Antibody substitutions against a two-component hybrid sensor and regulator

The target is a two-component hybrid sensor and regulator from Alcanivoracaceae, possibly a single domain of it. The site is largely helical and mixes hydrophobic, acidic and neutral polar side chains.

Target sequence: MEHLPVLDTALVAELRDIMGQDYPMLVAAWRRDATQRLEELTGARQADNREALRRAAHTLKGSSSNLGAARVAGLCALLEQKTMSLSEVEIDSCLVAIDTAVSEAGDALQSTLD

Starting antibody Fv: VH: QVQLQESGPGLVKPSETLSLTCTVSGFILTRYMWHWVRQAPGKGLEWLGVIILGFEPIYNTPFTSRLTISVDTSKNQFSLKLSSVTAADTAVYYCARSYRSYFDHWGQGTLVTVSS VL: EIVLTQSPDFQSVTPKEKVTITCRASQSVGKYLHWYQQKPDQSPKLLIKHASELDSGIPSRFSGSGSGTDFTLTINSLEAEDAATYYCQQSDAGPRTFGQGTKLEIK

Computed backbone of the complex, before any changes:
């Protein structure tokens, strides 16, 4: 999961072609969604609320898959699938990995705008 | 080959919620941007909003408090709900797809009348 | 919001005349300006994309030009079937916006 590419470059290229001038708006929409989901993940962890963790991971997985942020999507899929069975240490490790992957995807997507 | 078809009630009472569905055939929803546009009788076209790849819709500013766009990928449909309607919301409602920022496919349109 | 202002609002025209419709944007939209034709009781139909590219199947009597803030749709030899309302639409930034429309009627 965490070994997936940061971006599915074939999908990103297809979306750039289909979206044309709308592509920057698509990237901005994903960044807003990712920011909101990271806040929800942090809040759910602080409240020890695994169902809220699962819901936030599910949402970020969906938006990231559709945009081509493959590493984020893979890490969110793992958390969504395993959140009820993972230890607290394992959940914390997964949340750090997701946060890092979001930052990596954001930087990579920004460079597709330049 | 791509076809869009609007469906929903043609008459809605003031203060209630207008609800429409666009059924898409010939393509899956996850690759394109899908829009709602309306046209009041005898007036021009007004863009309402867009849903992008199944995540948070983007709404035209006047509608942000009343408009909800959603998608059901299993049925290949996207939907419009406009709350607290008045006579000013009487219009033909179109769903449309964009490609490279222009609208390359439009539904036939459906007239929704807001009347007591 | 980018405002598009079309001219004229209405024109009564004779077949075979050359017709020119203009669209002016309140700020530059580059080439991200598109033209649609709408006949009564029909959905809009794409004519011109990206200022000057004819959509597939559109008769060559239609042409578009311009960039930035000033755009023109031209019908070089009007036919009776061209009686319709014409809209410009920008897609450069923010919410999509349309011009107010130009209605052409045949004398």
């Amino acid at each position: 999961m965490e070994h997936l590419p940061v971006l599915d470059t074939a999908l990103v290229a297809e979306l750039r072609d289909i979206m044309g001038q709308d592509y920057p708006m698509l990237v901005a929409a994903w960044r807003r969604d990712a920011t909101q989901r990271l806040e929800e993940l942090t809040g759910a962890r602080q409240a020890d609320n695994r169902e809220a963790l699962r819901r936030a991971a599910h949402t970020l997985k969906g938006s990231s898959s559709n945009l081509g942020a493959a590493r984020v999507a893979g890490l969110c899929a793992l958390l969504e699938q395993k959140t009820m069975s993972l230890s607290e240490v394992e959940i914390d490790s997964c949340l750090v990995a997701i946060d890092t992957a979001v930052s990596e995807a954001g930087d990579a997507l920004q460079s597709t705008l330049d | 080959q791509v076809q869009l078809q609007e469906s929903g009630p043609g008459l809605v009472k003031p203060s209630e919620t207008l609800s429409l569905t666009c059924t898409v055939s010939g393509f899956i929803l996850t690759r394109y941007m899908w829009h709602w546009v309306r046209q009041a009788p005898g007036k021009g076209l007004e863009w309402l909003g867009v849903i992008i790849l199944g995540f948070e819709p983007i709404y035209n500013t006047p509608f942000t408090s009343r408009l909800t766009i959603s998608v059901d990928t299993s049925k290949n449909q996207f939907s419009l709900k406009l709350s607290s309607v008045t006579a000013a919301d009487t219009a033909v409602y179109y769903c449309a797809r964009s490609y490279r920022s222009y609208f390359d496919h439009w539904g036939q349109g459906t007239l929704v009348t807001v009347s007591s | 919001e980018i405002v598009l202002t079309q001219s004229p609002d209405f024109q009564s025209v004779t077949p075979k005349e050359k017709v020119t419709i203009t669209c002016r944007a309140s700020q530059s939209v580059g080439k991200y300006l598109h033209w649609y034709q709408q006949k009564p009781d029909q959905s809009p139909k794409l004519l011109i994309k990206h200022a000057s590219e004819l959509d597939s199947g559109i008769p060559s009597r239609f042409s578009g030009s311009g960039s930035g803030t000033d755009f023109t749709l031209t019908i070089n030899s009007l036919e009776a079937e061209d009686a319709a309302t014409y809209y410009c639409q920008q897609s450069d930034a923010g919410p999509r916006t349309f011009g107010q429309g130009t209605k052409l009627e045949i004398k």

All structures and outcomes here are computed predictions, and no binding has been measured. Residues are numbered sequentially along each chain, with the antibody's marked heavy or light. Each round makes a substitution in the parent sequence, the best design so far.

1. Which direction does predicted binding move with heavy L53D? Result: Upward. In CDR-H2, the leucine rests against target M19 and L26 while its backbone hydrogen-bonds to target N66. Aspartate gives up that packing but keeps the backbone bond and adds a side-chain bond to N66, whose amide suits a carboxylate partner. Heavy R31 also gains contact with target L11 and L15. These gains apparently outweigh the loss, and heavy D53 joins the parent sequence.

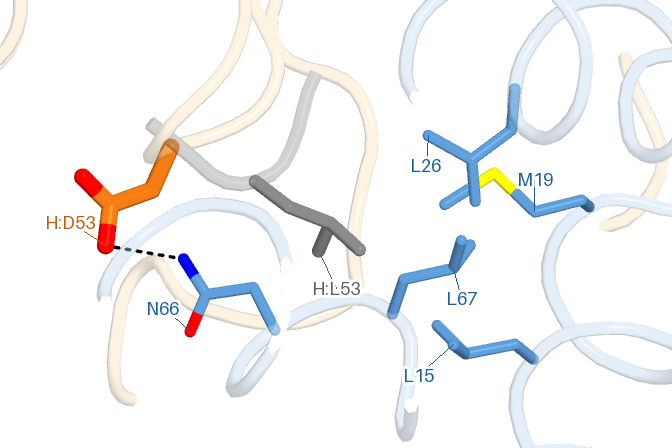
Heavy L53D, with the old side chain gray, the new one orange, and target L15, M19, L26, N66 and L67 blue. These views use one predicted model apiece and draw its polar contacts as dashes; the text follows the consensus of the predictions, so the two can differ.

2. Will the target be bound less tightly after heavy Y32M? Result: Yes, far less tightly, the model predicts. Both side chains at this CDR-H1 position touch target I18, though heavy R31 loses contact with target L15. The contacts hardly explain so large a drop; perhaps a rigid ring covers I18 better than a flexible chain.

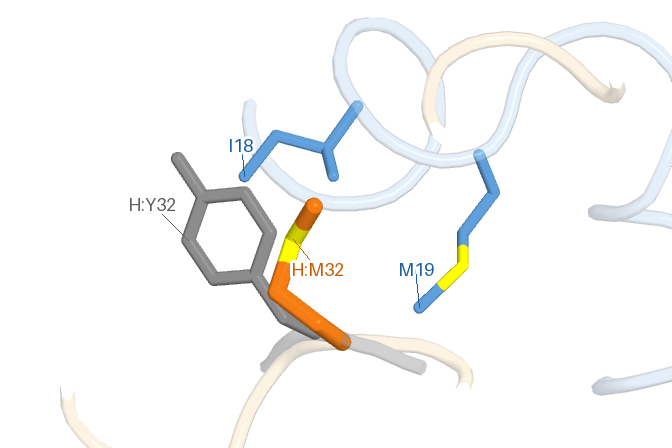
Heavy Y32M beside target I18 and M19.

3. Should I expect heavy Y32E to boost binding? Result: No, expect a steep decline. Tyrosine lies against target I18, whereas the glutamate variant cannot be placed reliably, so its contacts are unknown. A charged group is plausibly a poor partner for isoleucine, and heavy Y32 stays.

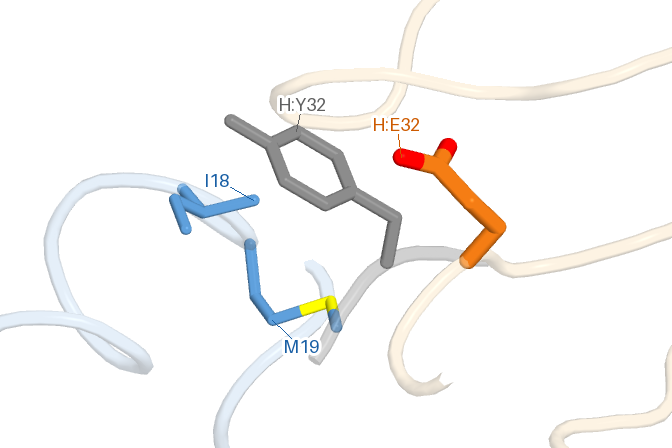
Heavy Y32E beside target I18 and M19.

4. Does heavy F55Y favour or disfavour binding? Result: It is predicted to do neither. The CDR-H2 phenylalanine sits against target L26, A29, W30, S63 and L67. Tyrosine keeps all but L67 and hydrogen-bonds to the S63 backbone. The shared ring seems to do most of the work, and the parent sequence is unchanged.

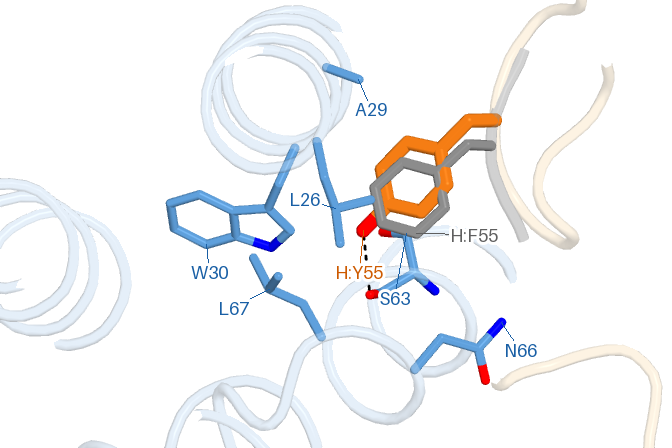
Heavy F55Y with target L26, A29, W30, S63, N66 and L67.

5. If the heavy F55G variant were built, would it beat the parent sequence? Result: Probably not; its predicted binding falls far short. Glycine removes the ring that covers the patch around target W30, and no dependable binding arrangement emerges. Lost packing and a more flexible loop could both contribute.

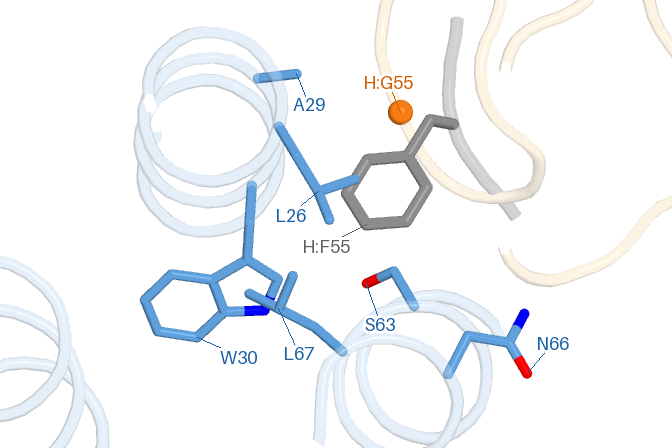
Heavy F55G with target L26, A29, W30, S63, N66 and L67.

6. Which way does computed binding move with light S52D? Result: Nowhere; it stays about flat. Neither serine nor aspartate at this CDR-L2 position makes lasting contact with the target, so the added charge probably has little to act on. Serine is retained.

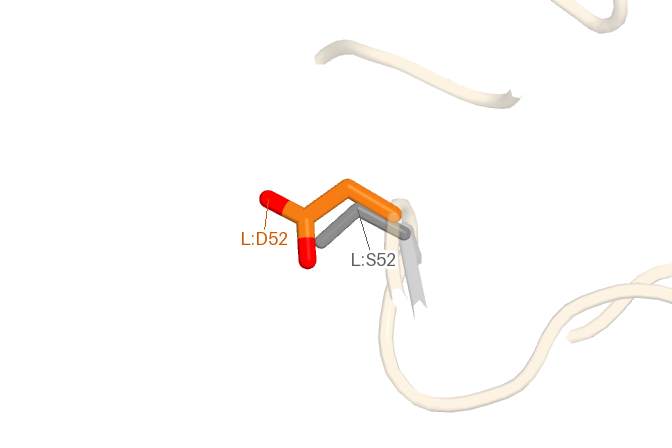
Light S52D, with no target residue near enough to draw.

7. Will heavy G54F loosen the hold on the target? Result: Yes, predicted binding is much weaker. This CDR-H2 glycine only grazes target S63 and N66. Phenylalanine presses against N66, and neighbouring heavy D53 loses its backbone bond to that residue. Target Q21 also exchanges hydrogen bonds with light Y32 and D92 for bonding and packing with heavy S101. The bulk probably shifts the fit, and glycine stays.

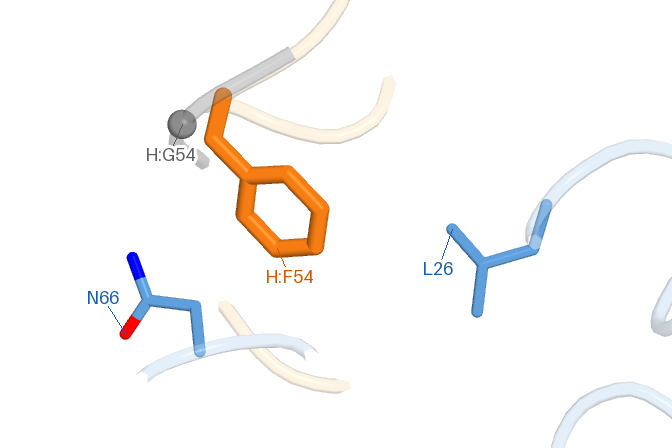
Heavy G54F near target L26 and N66.

8. Is a boost in binding likely from heavy Y99L? Result: No, expect a large decline. The CDR-H3 tyrosine hydrogen-bonds to target D17 and lies against both D17 and I18. The leucine variant has no trustworthy placement, but its side chain cannot donate a hydrogen bond, which may matter beside an acidic residue.

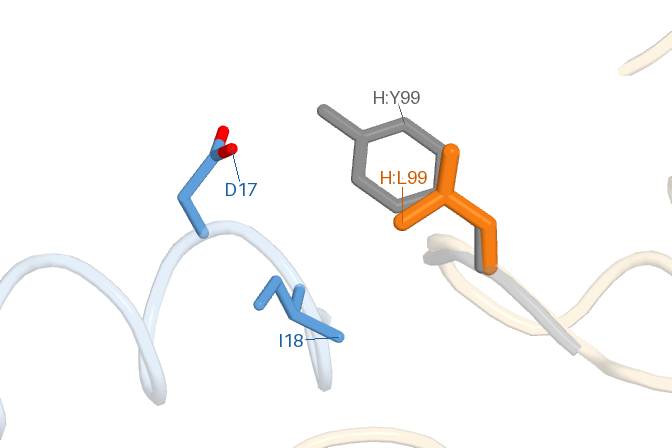
Heavy Y99L, laid onto the earlier design's pose, with target D17 and I18.

9. Does light G94F favour or disfavour binding? Result: It strongly favours predicted binding. Glycine at this CDR-L3 position has no consistent contact, while phenylalanine reaches target D22 and M25, and heavy M33 lets go of M25. Target Q21 switches its hydrogen bonds from light Y32 and D92 to light S91 and heavy S101. Surface buried by the ring likely helps, as may this rearrangement. Light F94 joins the parent sequence.

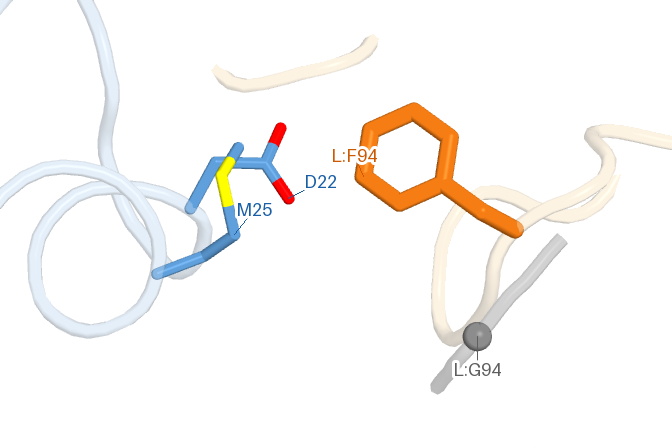
Light G94F beside target D22 and M25.

10. Would a heavy R100Q variant outdo the parent sequence? Result: Probably not; they are about even in the model. The CDR-H3 arginine packs and forms a salt bridge with target D17. Glutamine offers a hydrogen bond instead and preserves the bonds to the backbones of target D17 and I18. The positive charge thus appears dispensable, though arginine is retained.

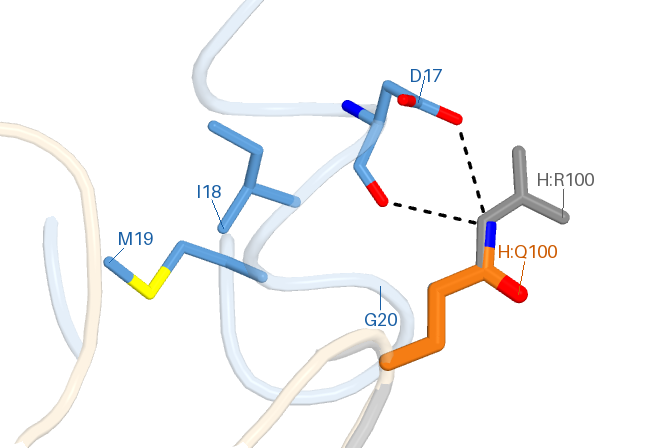
Heavy R100Q with target D17, I18, M19 and G20.

11. Which direction does modelled binding take with heavy I52F? Result: Upward. The CDR-H2 isoleucine touches target M19 and L26, and phenylalanine extends that reach to L15 and N66. Heavy T30 also meets N66, while heavy R31 and M33 lose packing against target E14 and D22, respectively. The larger side chain seems to fill this mostly hydrophobic space better, and heavy F52 is carried forward.

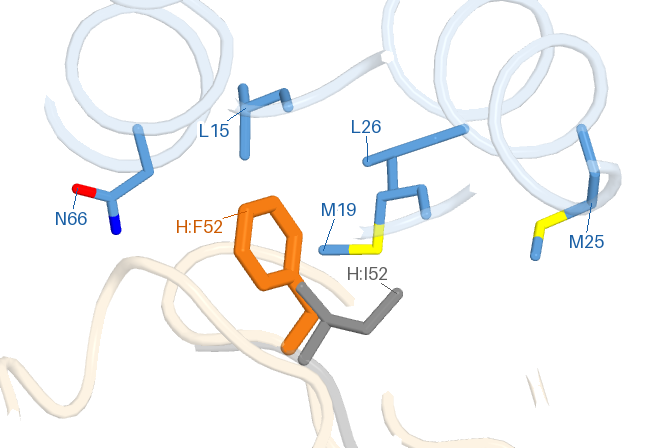
Heavy I52F among target L15, M19, M25, L26 and N66.

12. Will the target be bound less tightly after heavy F55D? Result: Yes, less tightly, according to the prediction. The ring now contacts target A29, W30, S63 and L67, whereas aspartate merely brushes L26 and A29. A short, charged side chain probably leaves this nonpolar patch poorly covered.

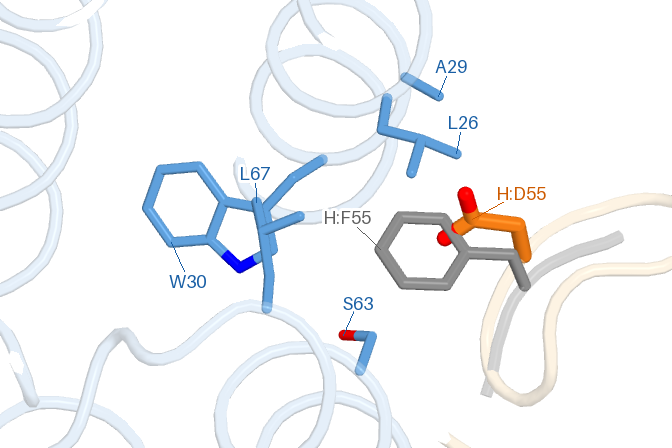
Heavy F55D with target L26, A29, W30, S63 and L67.

13. Should I expect heavy F55N to strengthen binding? Result: No, expect a decline. Asparagine also forfeits the ring's contacts and only skims target L26 and A29, although heavy R31 regains packing against target E14. Since a neutral residue falls short too, the missing ring is a likelier cause than charge. Heavy F55 stays.

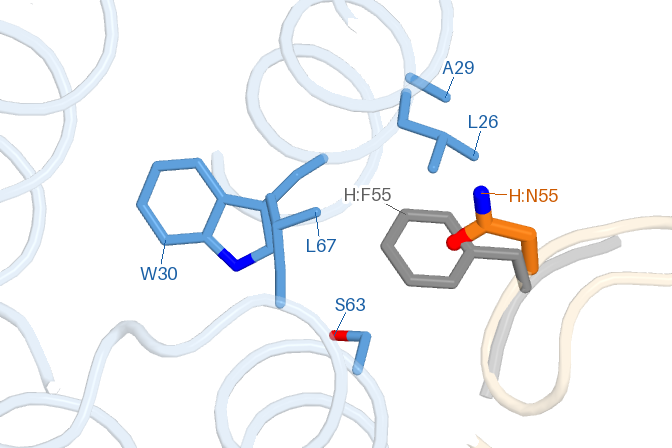
Heavy F55N with target L26, A29, W30, S63 and L67.

14. Does heavy Y99R help or hinder binding? Result: It does neither in the model. Arginine trades tyrosine's hydrogen bond to target D17, and its packing on D17 and I18, for a salt bridge with D17. Alongside the leucine result in an earlier parent sequence, this suggests that a polar partner for D17 matters more than a ring. Tyrosine is kept.

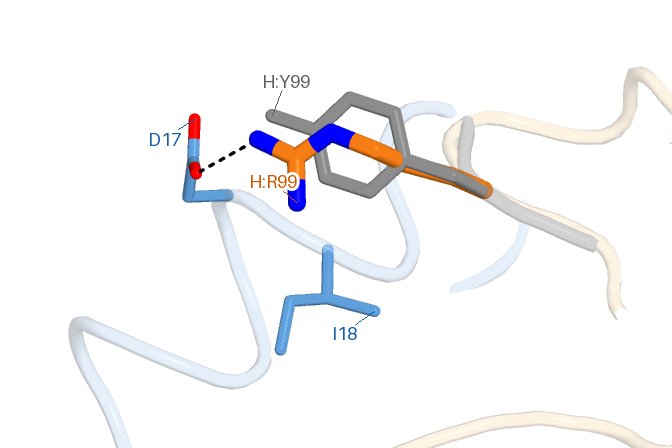
Heavy Y99R beside target D17 and I18.

15. Assuming heavy M33L were built, would it bind better than the parent sequence? Result: Probably not; they are predicted to be roughly even. The CDR-H1 methionine touches target M19, and leucine keeps that contact while also meeting target D22. These similarly sized hydrophobic residues appear interchangeable here, and methionine remains.

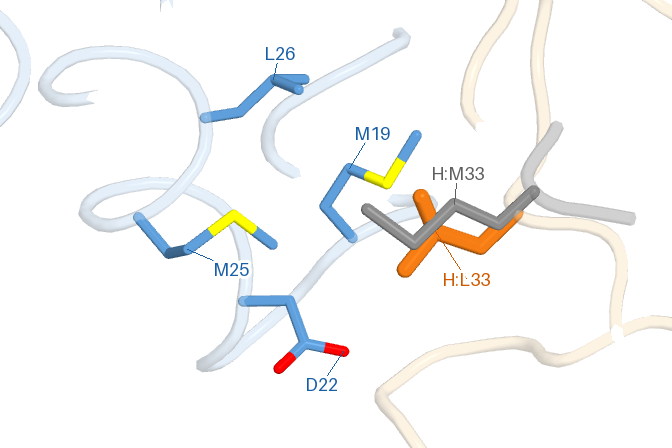
Heavy M33L with target M19, D22, M25 and L26.

The best design carries heavy I52F, heavy L53D and light G94F. It is predicted to bind far better than the start, with a confidently modelled interface.

Final sequence: VH: QVQLQESGPGLVKPSETLSLTCTVSGFILTRYMWHWVRQAPGKGLEWLGVIFDGFEPIYNTPFTSRLTISVDTSKNQFSLKLSSVTAADTAVYYCARSYRSYFDHWGQGTLVTVSS VL: EIVLTQSPDFQSVTPKEKVTITCRASQSVGKYLHWYQQKPDQSPKLLIKHASELDSGIPSRFSGSGSGTDFTLTINSLEAEDAATYYCQQSDAFPRTFGQGTKLEIK

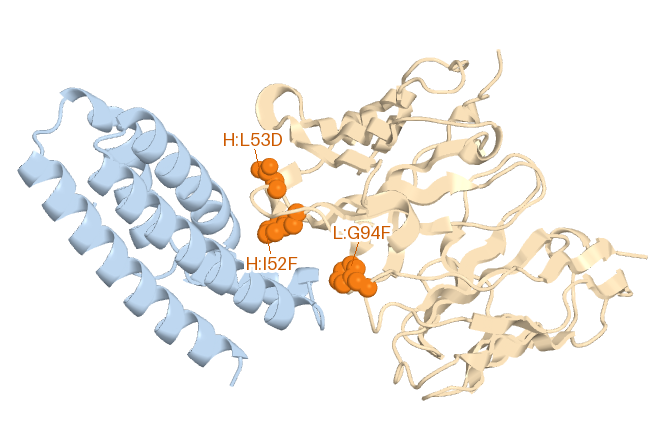
The whole final complex, with the target pale blue, the antibody pale orange and side chains that differ from the start as orange spheres.

What does this target want from a binder? The predictions favour aromatic rings over its hydrophobic surface: heavy F52 against target L15, M19 and L26, phenylalanine or tyrosine at heavy 55 against target A29 and W30, heavy Y32 on target I18, and light F94 on target M25 and nearby D22.

Around these rings, they favour polar partners: heavy D53 for target N66 and, for target D17, tyrosine or arginine at heavy 99 and arginine or glutamine at heavy 100. Heavy R31 and light R96 form salt bridges with target E14 and D22, though no round tests their importance. Heavy 33 accepts methionine or leucine.

The predictions argue against small side chains at heavy 55, methionine or glutamate at heavy 32, leucine at heavy 99, and a bulky ring in place of heavy G54.